The target was the crossover junction endodeoxyribonuclease RuvC from *Legionella pneumophila*.

Target sequence: MTIILGIDPGSRVTGYGLIKESDRKIAYIDSGCIRTSNDVELSHKLLQIYDGICELMDHYSPTEVAIEQIFMHNNPNSALKLGHARGVAMVAAASHRAKICEYSAREIKQSVVGYGAAEKDQVSHMVVELLQLNRAPQKDAADALAIAICHSHMRNGLSKLIGSRGTKRRRMRL

Starting nanobody, the first baseline: DVQLQASGGGSVQAGGSLRLSCVASQNVSSFFLVGWYRQVPGSQRERVALIFLELIQYAGSVEGRFTISRDNAKNSIYLQMNNLKPEDSAVYYCRAFYRRFYWGQGTQVTVSS

In silico complex, binder last:
Amino acid sequence: MTIILGIDPGSRVTGYGLIKESDRKIAYIDSGCIRTSNDVELSHKLLQIYDGICELMDHYSPTEVAIEQIFMHNNPNSALKLGHARGVAMVAAASHRAKICEYSAREIKQSVVGYGAAEKDQVSHMVVELLQLNRAPQKDAADALAIAICHSHMRNGLSKLIGSRGTKRRRMRL
Amino acid sequence: DVQLQASGGGSVQAGGSLRLSCVASQNVSSFFLVGWYRQVPGSQRERVALIFLELIQYAGSVEGRFTISRDNAKNSIYLQMNNLKPEDSAVYYCRAFYRRFYWGQGTQVTVSS
Repeated sequence: MTIILGIDPGSRVTGYGLIKESDRKIAYIDSGCIRTSNDVELSHKLLQIYDGICELMDHYSPTEVAIEQIFMHNNPNSALKLGHARGVAMVAAASHRAKICEYSAREIKQSVVGYGAAEKDQVSHMVVELLQLNRAPQKDAADALAIAICHSHMRNGLSKLIGSRGTKRRRMRL
Repeated sequence: DVQLQASGGGSVQAGGSLRLSCVASQNVSSFFLVGWYRQVPGSQRERVALIFLELIQYAGSVEGRFTISRDNAKNSIYLQMNNLKPEDSAVYYCRAFYRRFYWGQGTQVTVSS
């Protein structure tokens, strides 16, 4: 049995999703958002993200953490703020000795709905179905759950099956 | 568009078996998800069994009694239902995901005590 924490980094809203994997079955544990205060400086926003992730690590003891890679934007300030949030999330996870794996948006979509150009609502619908949720989670939480599901699939070697549907094989990053 | 046609329902005594079939309009190996759901009148549809790639999940109430499978040669998705109970009586629907979700038409299963 393995507990996986998925993280969708953001400077204002960081999504998190926790799943349990056992014998090629996945089950929902928890999901939500770490929201930073609007009226504080960036350093304090980053501390809020760090503290929030440490609290999750302390409470749920995930041994593996999956984080989305940065998507490069034309706006350098947005990319930089996302990089800060992502870096803080990685440090929090590493400080608890979790294994950290990273996935592109394309890899996450490919592993959850079968193709890398999928729309966000298609991903959200599949997350709800796979984890048997009563309702769709908040957008960033649903994305974080998708990241965790992607990690579970890649960890179990399902990447070769996904690749055989007309895409290049993906190497497992563990 | 994907078309799904479910069949194989019927009446059976408690403890009996039935096998439901769902024939697809395209190769079932192309579906990222296939599943079986059931609905009792006045209730929401509930998931009974799911195949997602190689991951297979069952509702707790049917685990050990039901088996979901697919057969690429016959372009079909199956639900083998063993040791049937009266509470298994429902309309059964197959479902598939190929870029979006699709439903089959229902097939009635009735289990007599």

Every structure and every binding effect described here was computed, and none was measured.

## L33D

The first mutant carried a single swap in CDR1, L33D. It came out behind the baseline in the prediction, so the starting design stayed in place. The binder's L33 had lain against M126 and E129 on a target helix. The model gave D33 no settled placement, so its new contacts could not be read. A likely reason is charge: aspartate is negative, as is the target's E129, and it gives M126 no greasy surface.

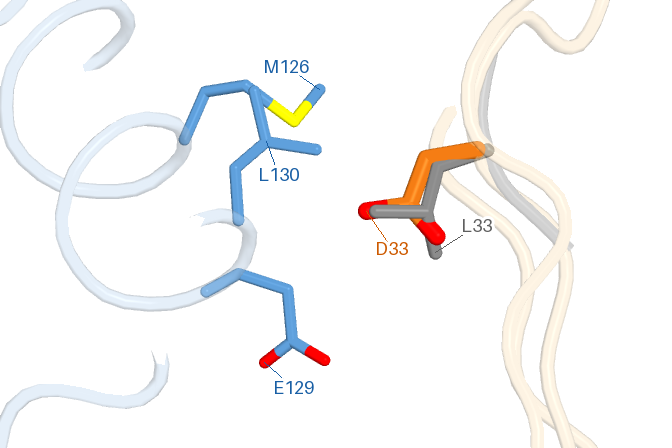
L33D laid onto the earlier design's pose, with the old side chain in gray, the new one in orange and the target's M126, E129 and L130 in blue. Here and below, any dashes link polar atoms that lie close in one sampled model; the description keeps to bonds found in a majority of the models.

## L55F with I56D

Two neighboring CDR2 swaps were made together, L55F and I56D. This mutant ranked lower than the baseline in the prediction, and the starting design was kept. L55 had packed against the target's R24 and L158, while I56 had only grazed K25. Neither new side chain was placed reliably. An acid near K25 could in principle have suited that lysine, so the contacts don't explain the result, and the two swaps can't be separated.

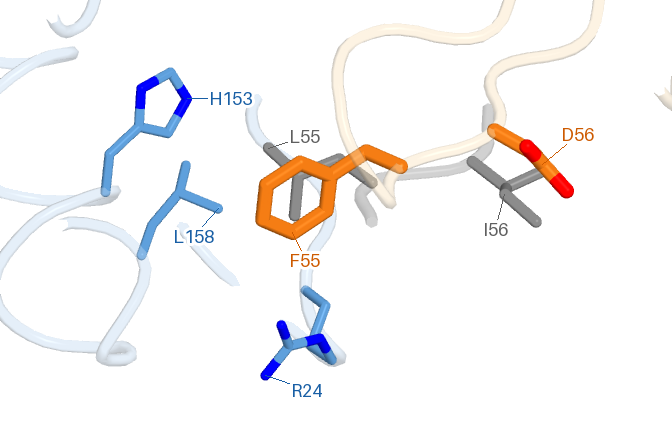
L55F and I56D, drawn with the target's R24, H153 and L158.

## F31G with L33I

The next mutant paired two CDR1 swaps, F31G and L33I. The prediction put it behind the baseline, which remained the starting design. F31 had made a slight contact with the target's R165, and L33 had rested on M126 and E129. Both replacements lacked a dependable modelled position. Glycine removed a whole aromatic side chain, which may have cost contact surface, but the share of each swap is unknown.

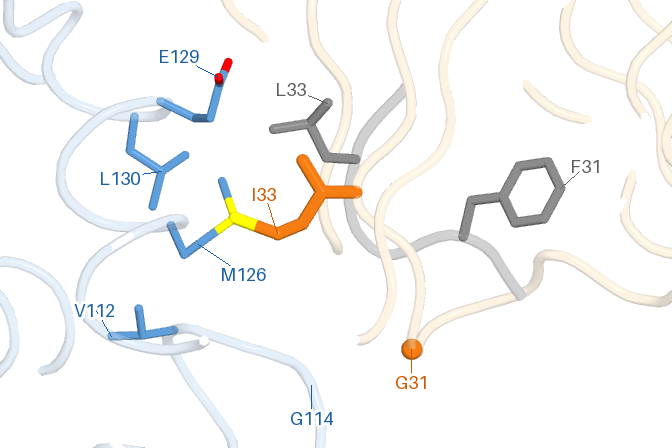
F31G and L33I, drawn with the target's V112, G114, M126, E129 and L130.

## L33F

Here position 33 was changed alone, by the swap L33F. The mutant came out ahead in the prediction and became the new baseline. L33 had touched the target's M126 and E129; F33 kept both and reached L130 as well. Elsewhere, the binder's F97 gained a contact with Q122. The larger, flat ring probably covered more of this mostly greasy stretch of helix than leucine could.

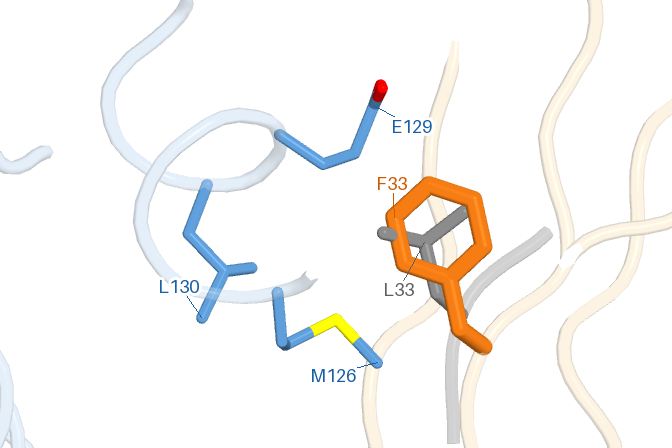
L33F, drawn with the target's M126, E129 and L130.

## F33Y

The swap F33Y added a hydroxyl group to the ring just installed. In the prediction this mutant ranked level with the baseline, so F33 was kept. Y33 held the same packing on the target's M126, E129 and L130 and added a hydrogen bond to E129. Meanwhile the binder's R47, in the framework, lost its salt bridge with that same E129. The gain and the loss may have roughly canceled.

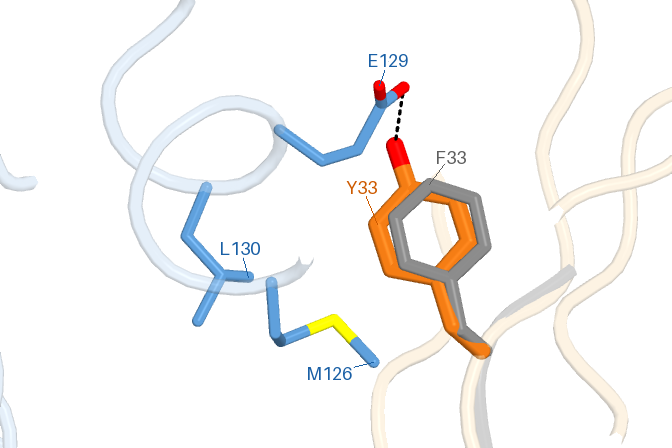
F33Y, drawn with the target's M126, E129 and L130.

## V34L with F52W

This mutant combined V34L in CDR1 with F52W in CDR2. It ranked higher than the baseline in the prediction, and both swaps were carried forward. Position 34 had no steady target contact before or after. F52 had packed on the target's S111, V112, M126, L130 and H153; W52 packed on L130 and I149, and its side chain hydrogen-bonded to the backbone of V112. R47 gave up its salt bridge with E129 but gained a hydrogen bond to the backbone of L130, and L53 came to rest on H153. Tryptophan offers a broad ring plus a polar N–H, which may have helped, though V34L was never tested alone.

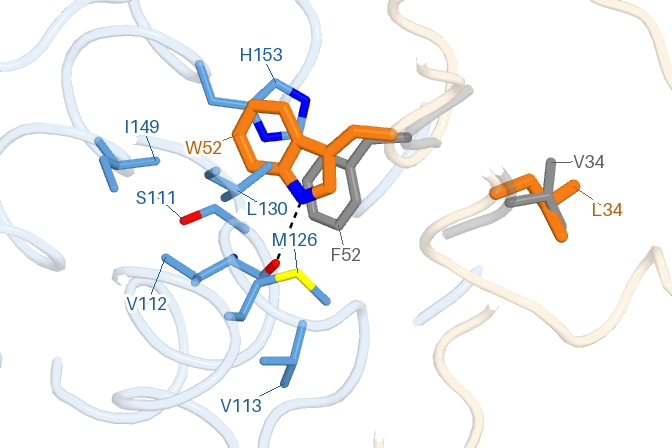
V34L and F52W, drawn with the target's S111, V112, V113, M126, L130, I149 and H153.

## W52F with Q57N

Two CDR2 swaps came next: W52F, which restored the earlier phenylalanine, and Q57N. The mutant fell far behind the baseline in the prediction, and W52 and Q57 stayed. F52 returned to packing on the target's V112, M126, L130 and H153, without the hydrogen bond to the V112 backbone. Q57 had packed on K25, whereas the shorter N57 made only faint contacts with K25, L130 and Q132. The whole modelled pose moved. F33 lost L130, and R47 exchanged its hydrogen bonds to the backbones of E129 and L130 for a salt bridge with E129 and a hydrogen bond to the backbone of L133. Losing reach at both positions may have loosened the fit, but neither swap can be blamed alone.

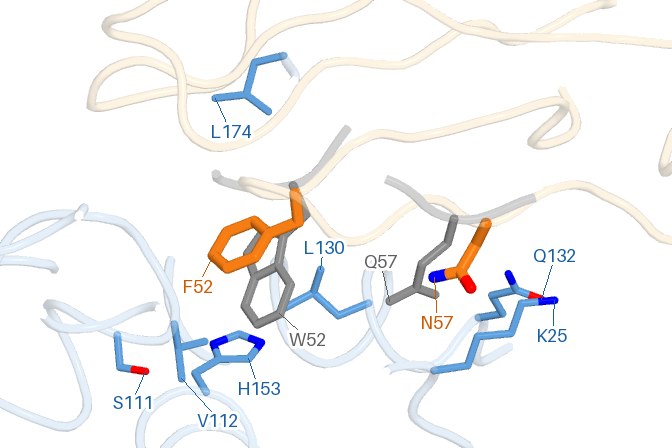
W52F and Q57N, drawn with the target's K25, S111, V112, L130, Q132, H153 and L174.

## W52H with L53T

Position 52 was changed again, this time by W52H together with L53T. The prediction placed this mutant about even with the baseline, which was left as it was. H52 kept a side-chain hydrogen bond to the backbone of the target's V112, added one to H153, and packed on V112, M126 and L130. L53 had packed on H153 and I162; T53 made only slight contact with H153. The binder's F32 gained S111 and V112, and R47 regained its salt bridge with E129. Histidine is also an aromatic ring that can hydrogen-bond, which may be why it stood in for tryptophan without a predicted loss.

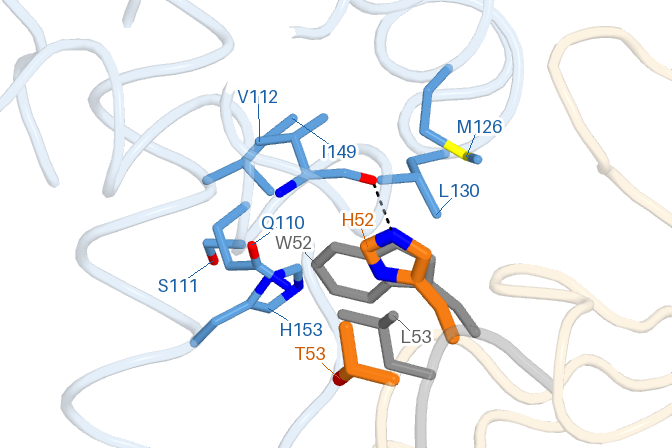
W52H and L53T, drawn with the target's Q110, S111, V112, M126, L130, I149 and H153.

## F101L

In CDR3, the swap F101L replaced an aromatic side chain with a branched one. It came out behind in the prediction, and F101 was retained. Both residues packed on the target's H125, M126 and E129, so the list of contacts doesn't account for the drop. Loss of the flat ring is a plausible cause.

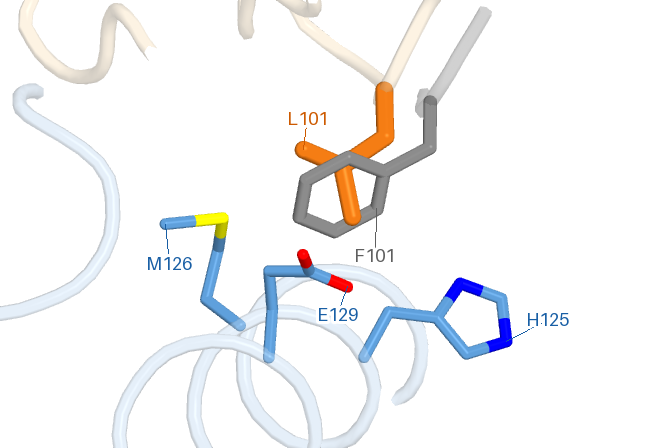
F101L, drawn with the target's H125, M126 and E129.

## L53I

The swap L53I changed only the branching of a greasy CDR2 side chain. The mutant was predicted to be on a par with the baseline, so L53 remained. I53 kept its contact with the target's H153 but lost I162, while the binder's L55 gained one with R24. The two side chains are equal in size and similarly greasy, which fits the lack of change.

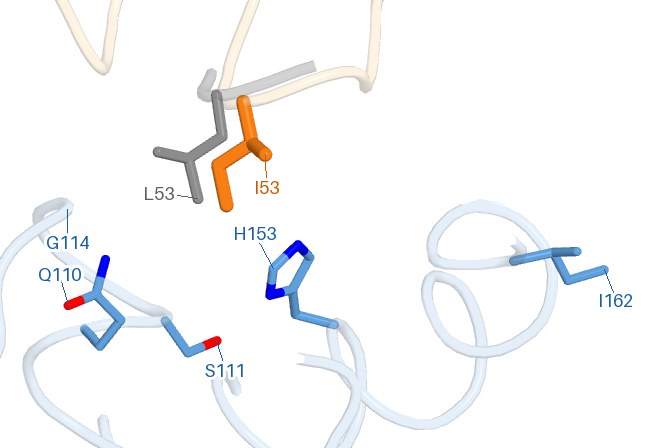
L53I, drawn with the target's Q110, S111, G114, H153 and I162.

## Q57V with F101M

This mutant joined Q57V in CDR2 to F101M in CDR3. It ranked far lower in the prediction, and the baseline held. Q57 had packed on the target's K25, and F101 on H125, M126 and E129. The model could not place either replacement with confidence. One swap removed a polar group and the other an aromatic ring; both changes may have hurt, in unknown proportion.

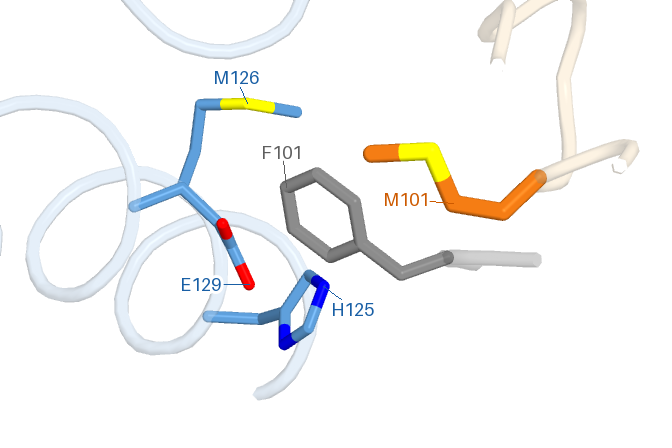
F101M, drawn with the target's H125, M126 and E129.

## L53G

Position 53 was changed alone once more, by the swap L53G. The mutant came out far ahead in the prediction and became the new baseline. L53 had packed on the target's H153 and I162; G53 had no steady contact at all. Other contacts went too, E54 with L161 and L55 with L158. In exchange, the binder's F32 gained S111, V112 and H153. Removing the side chain probably made room for F32 to sit closer to the target, though the size of the predicted gain is more than these contacts explain.

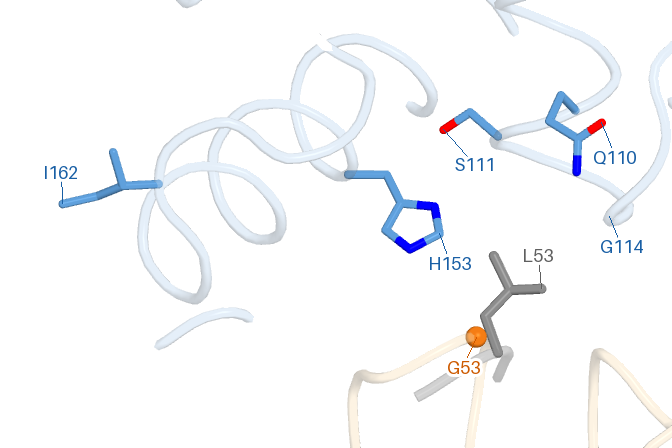
L53G, drawn with the target's Q110, S111, G114, H153 and I162.

## L55I with F97L

A CDR2 swap, L55I, was paired with a CDR3 swap, F97L. This mutant ranked far lower than the baseline in the prediction, and neither swap was kept. I55 packed on the target's H153 and N156, just as L55 had. F97 had touched V113 and M126, but L97 kept only M126. R47 regained its salt bridge with E129, without rescuing the ranking. The smaller, ringless L97 may have left V113 uncovered, though L55I could also have contributed.

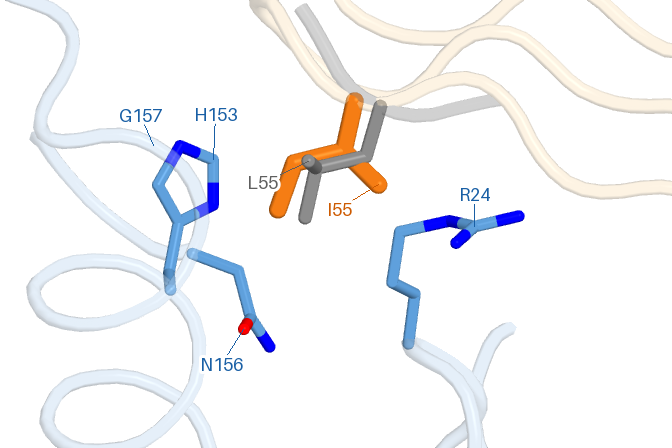
L55I, drawn with the target's R24, H153, N156 and G157.

## L55I with F97M

L55I appeared again, now beside F97M. The prediction had this mutant behind the baseline, which stood. M97 kept F97's contacts with the target's V113 and M126. I55 held H153 but lost N156, and the binder's F32 lost H153. The weaker contact around H153 and N156 may have mattered, as may the missing ring at 97; the pair doesn't tell them apart.

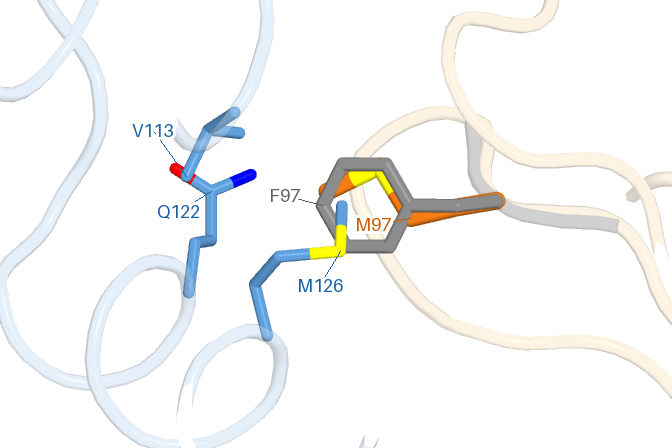
F97M, drawn with the target's V113, Q122 and M126.

## R99L with F101Y

Two CDR3 swaps were made together, R99L and F101Y. The mutant dropped far behind in the prediction, leaving the baseline unchanged. L99 kept the backbone hydrogen bond to the target's Q122 and packed on Y115. Y101 touched only H125, where F101 had also covered M126 and E129. W52 gained a contact with I26. The added hydroxyl may have suited this greasy contact poorly, but the loss of R99's positive charge can't be ruled out.

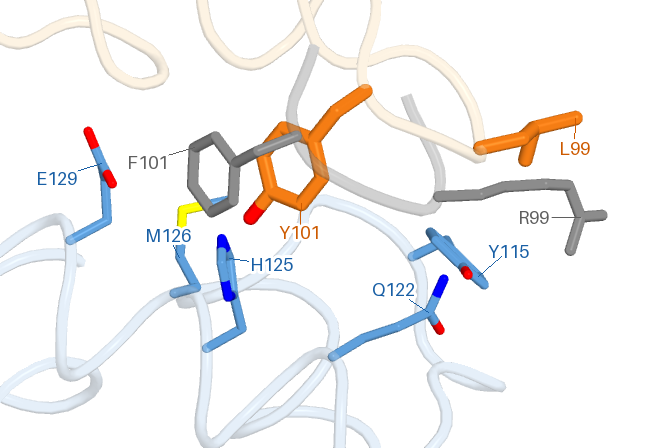
R99L and F101Y, drawn with the target's Y115, Q122, H125, M126 and E129.

## R95Q

The swap R95Q, in CDR3, exchanged a charged side chain for a neutral one. It ranked lower in the prediction, and R95 stayed. R95 had packed on the target's E129 and formed a salt bridge with it. Q95 still packed there and made a hydrogen bond, but it could not pair charges. That lost attraction is the likeliest reason.

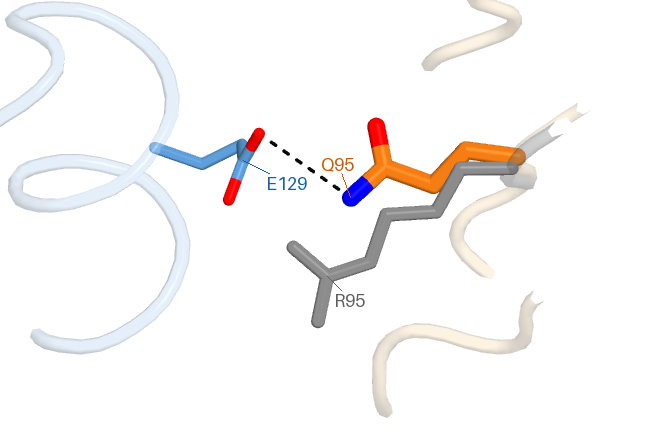
R95Q, drawn with the target's E129.

## The final design and what this target wants

The best design overall was the L53G mutant, which also carried L33F, V34L and F52W. It was predicted to rank far above the starting nanobody.

Final sequence: DVQLQASGGGSVQAGGSLRLSCVASQNVSSFFFLGWYRQVPGSQRERVALIWGELIQYAGSVEGRFTISRDNAKNSIYLQMNNLKPEDSAVYYCRAFYRRFYWGQGTQVTVSS

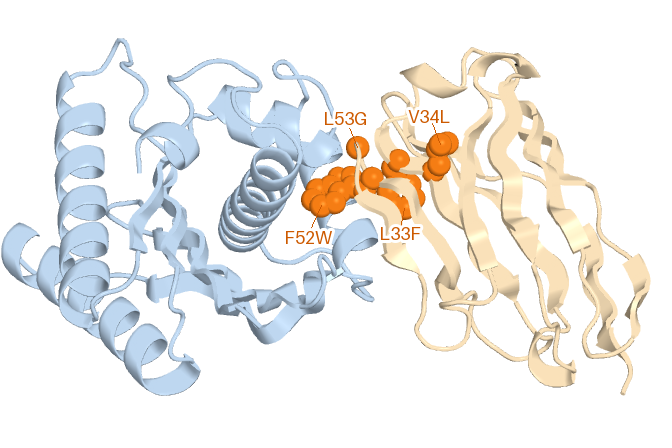
The whole final complex, with the target in pale blue, the binder in pale orange and the side chains that differ from the start as orange spheres.

The predictions favor a greasy, aromatic surface against the target helix that carries H125, M126, E129 and L130, with positive charge aimed at E129. At position 33, a large aromatic ring is favored; phenylalanine and tyrosine ranked alike, and aspartate is best avoided. Position 101 favors phenylalanine: leucine alone ranked lower, while methionine and tyrosine did so only alongside other swaps. Position 95 favors arginine, since a neutral hydrogen bond to E129 did not replace the salt bridge.

Position 52 seems to want a ring that can also hydrogen-bond to the backbone of V112, as tryptophan and histidine did, though every swap there came with another. Position 53 favors glycine, with no side chain at all, beside an F32 that covers S111, V112 and H153. Leucine at 55, glutamine at 57 and phenylalanine at 97 are safer kept, but that advice is tentative, because their replacements were tested only in pairs.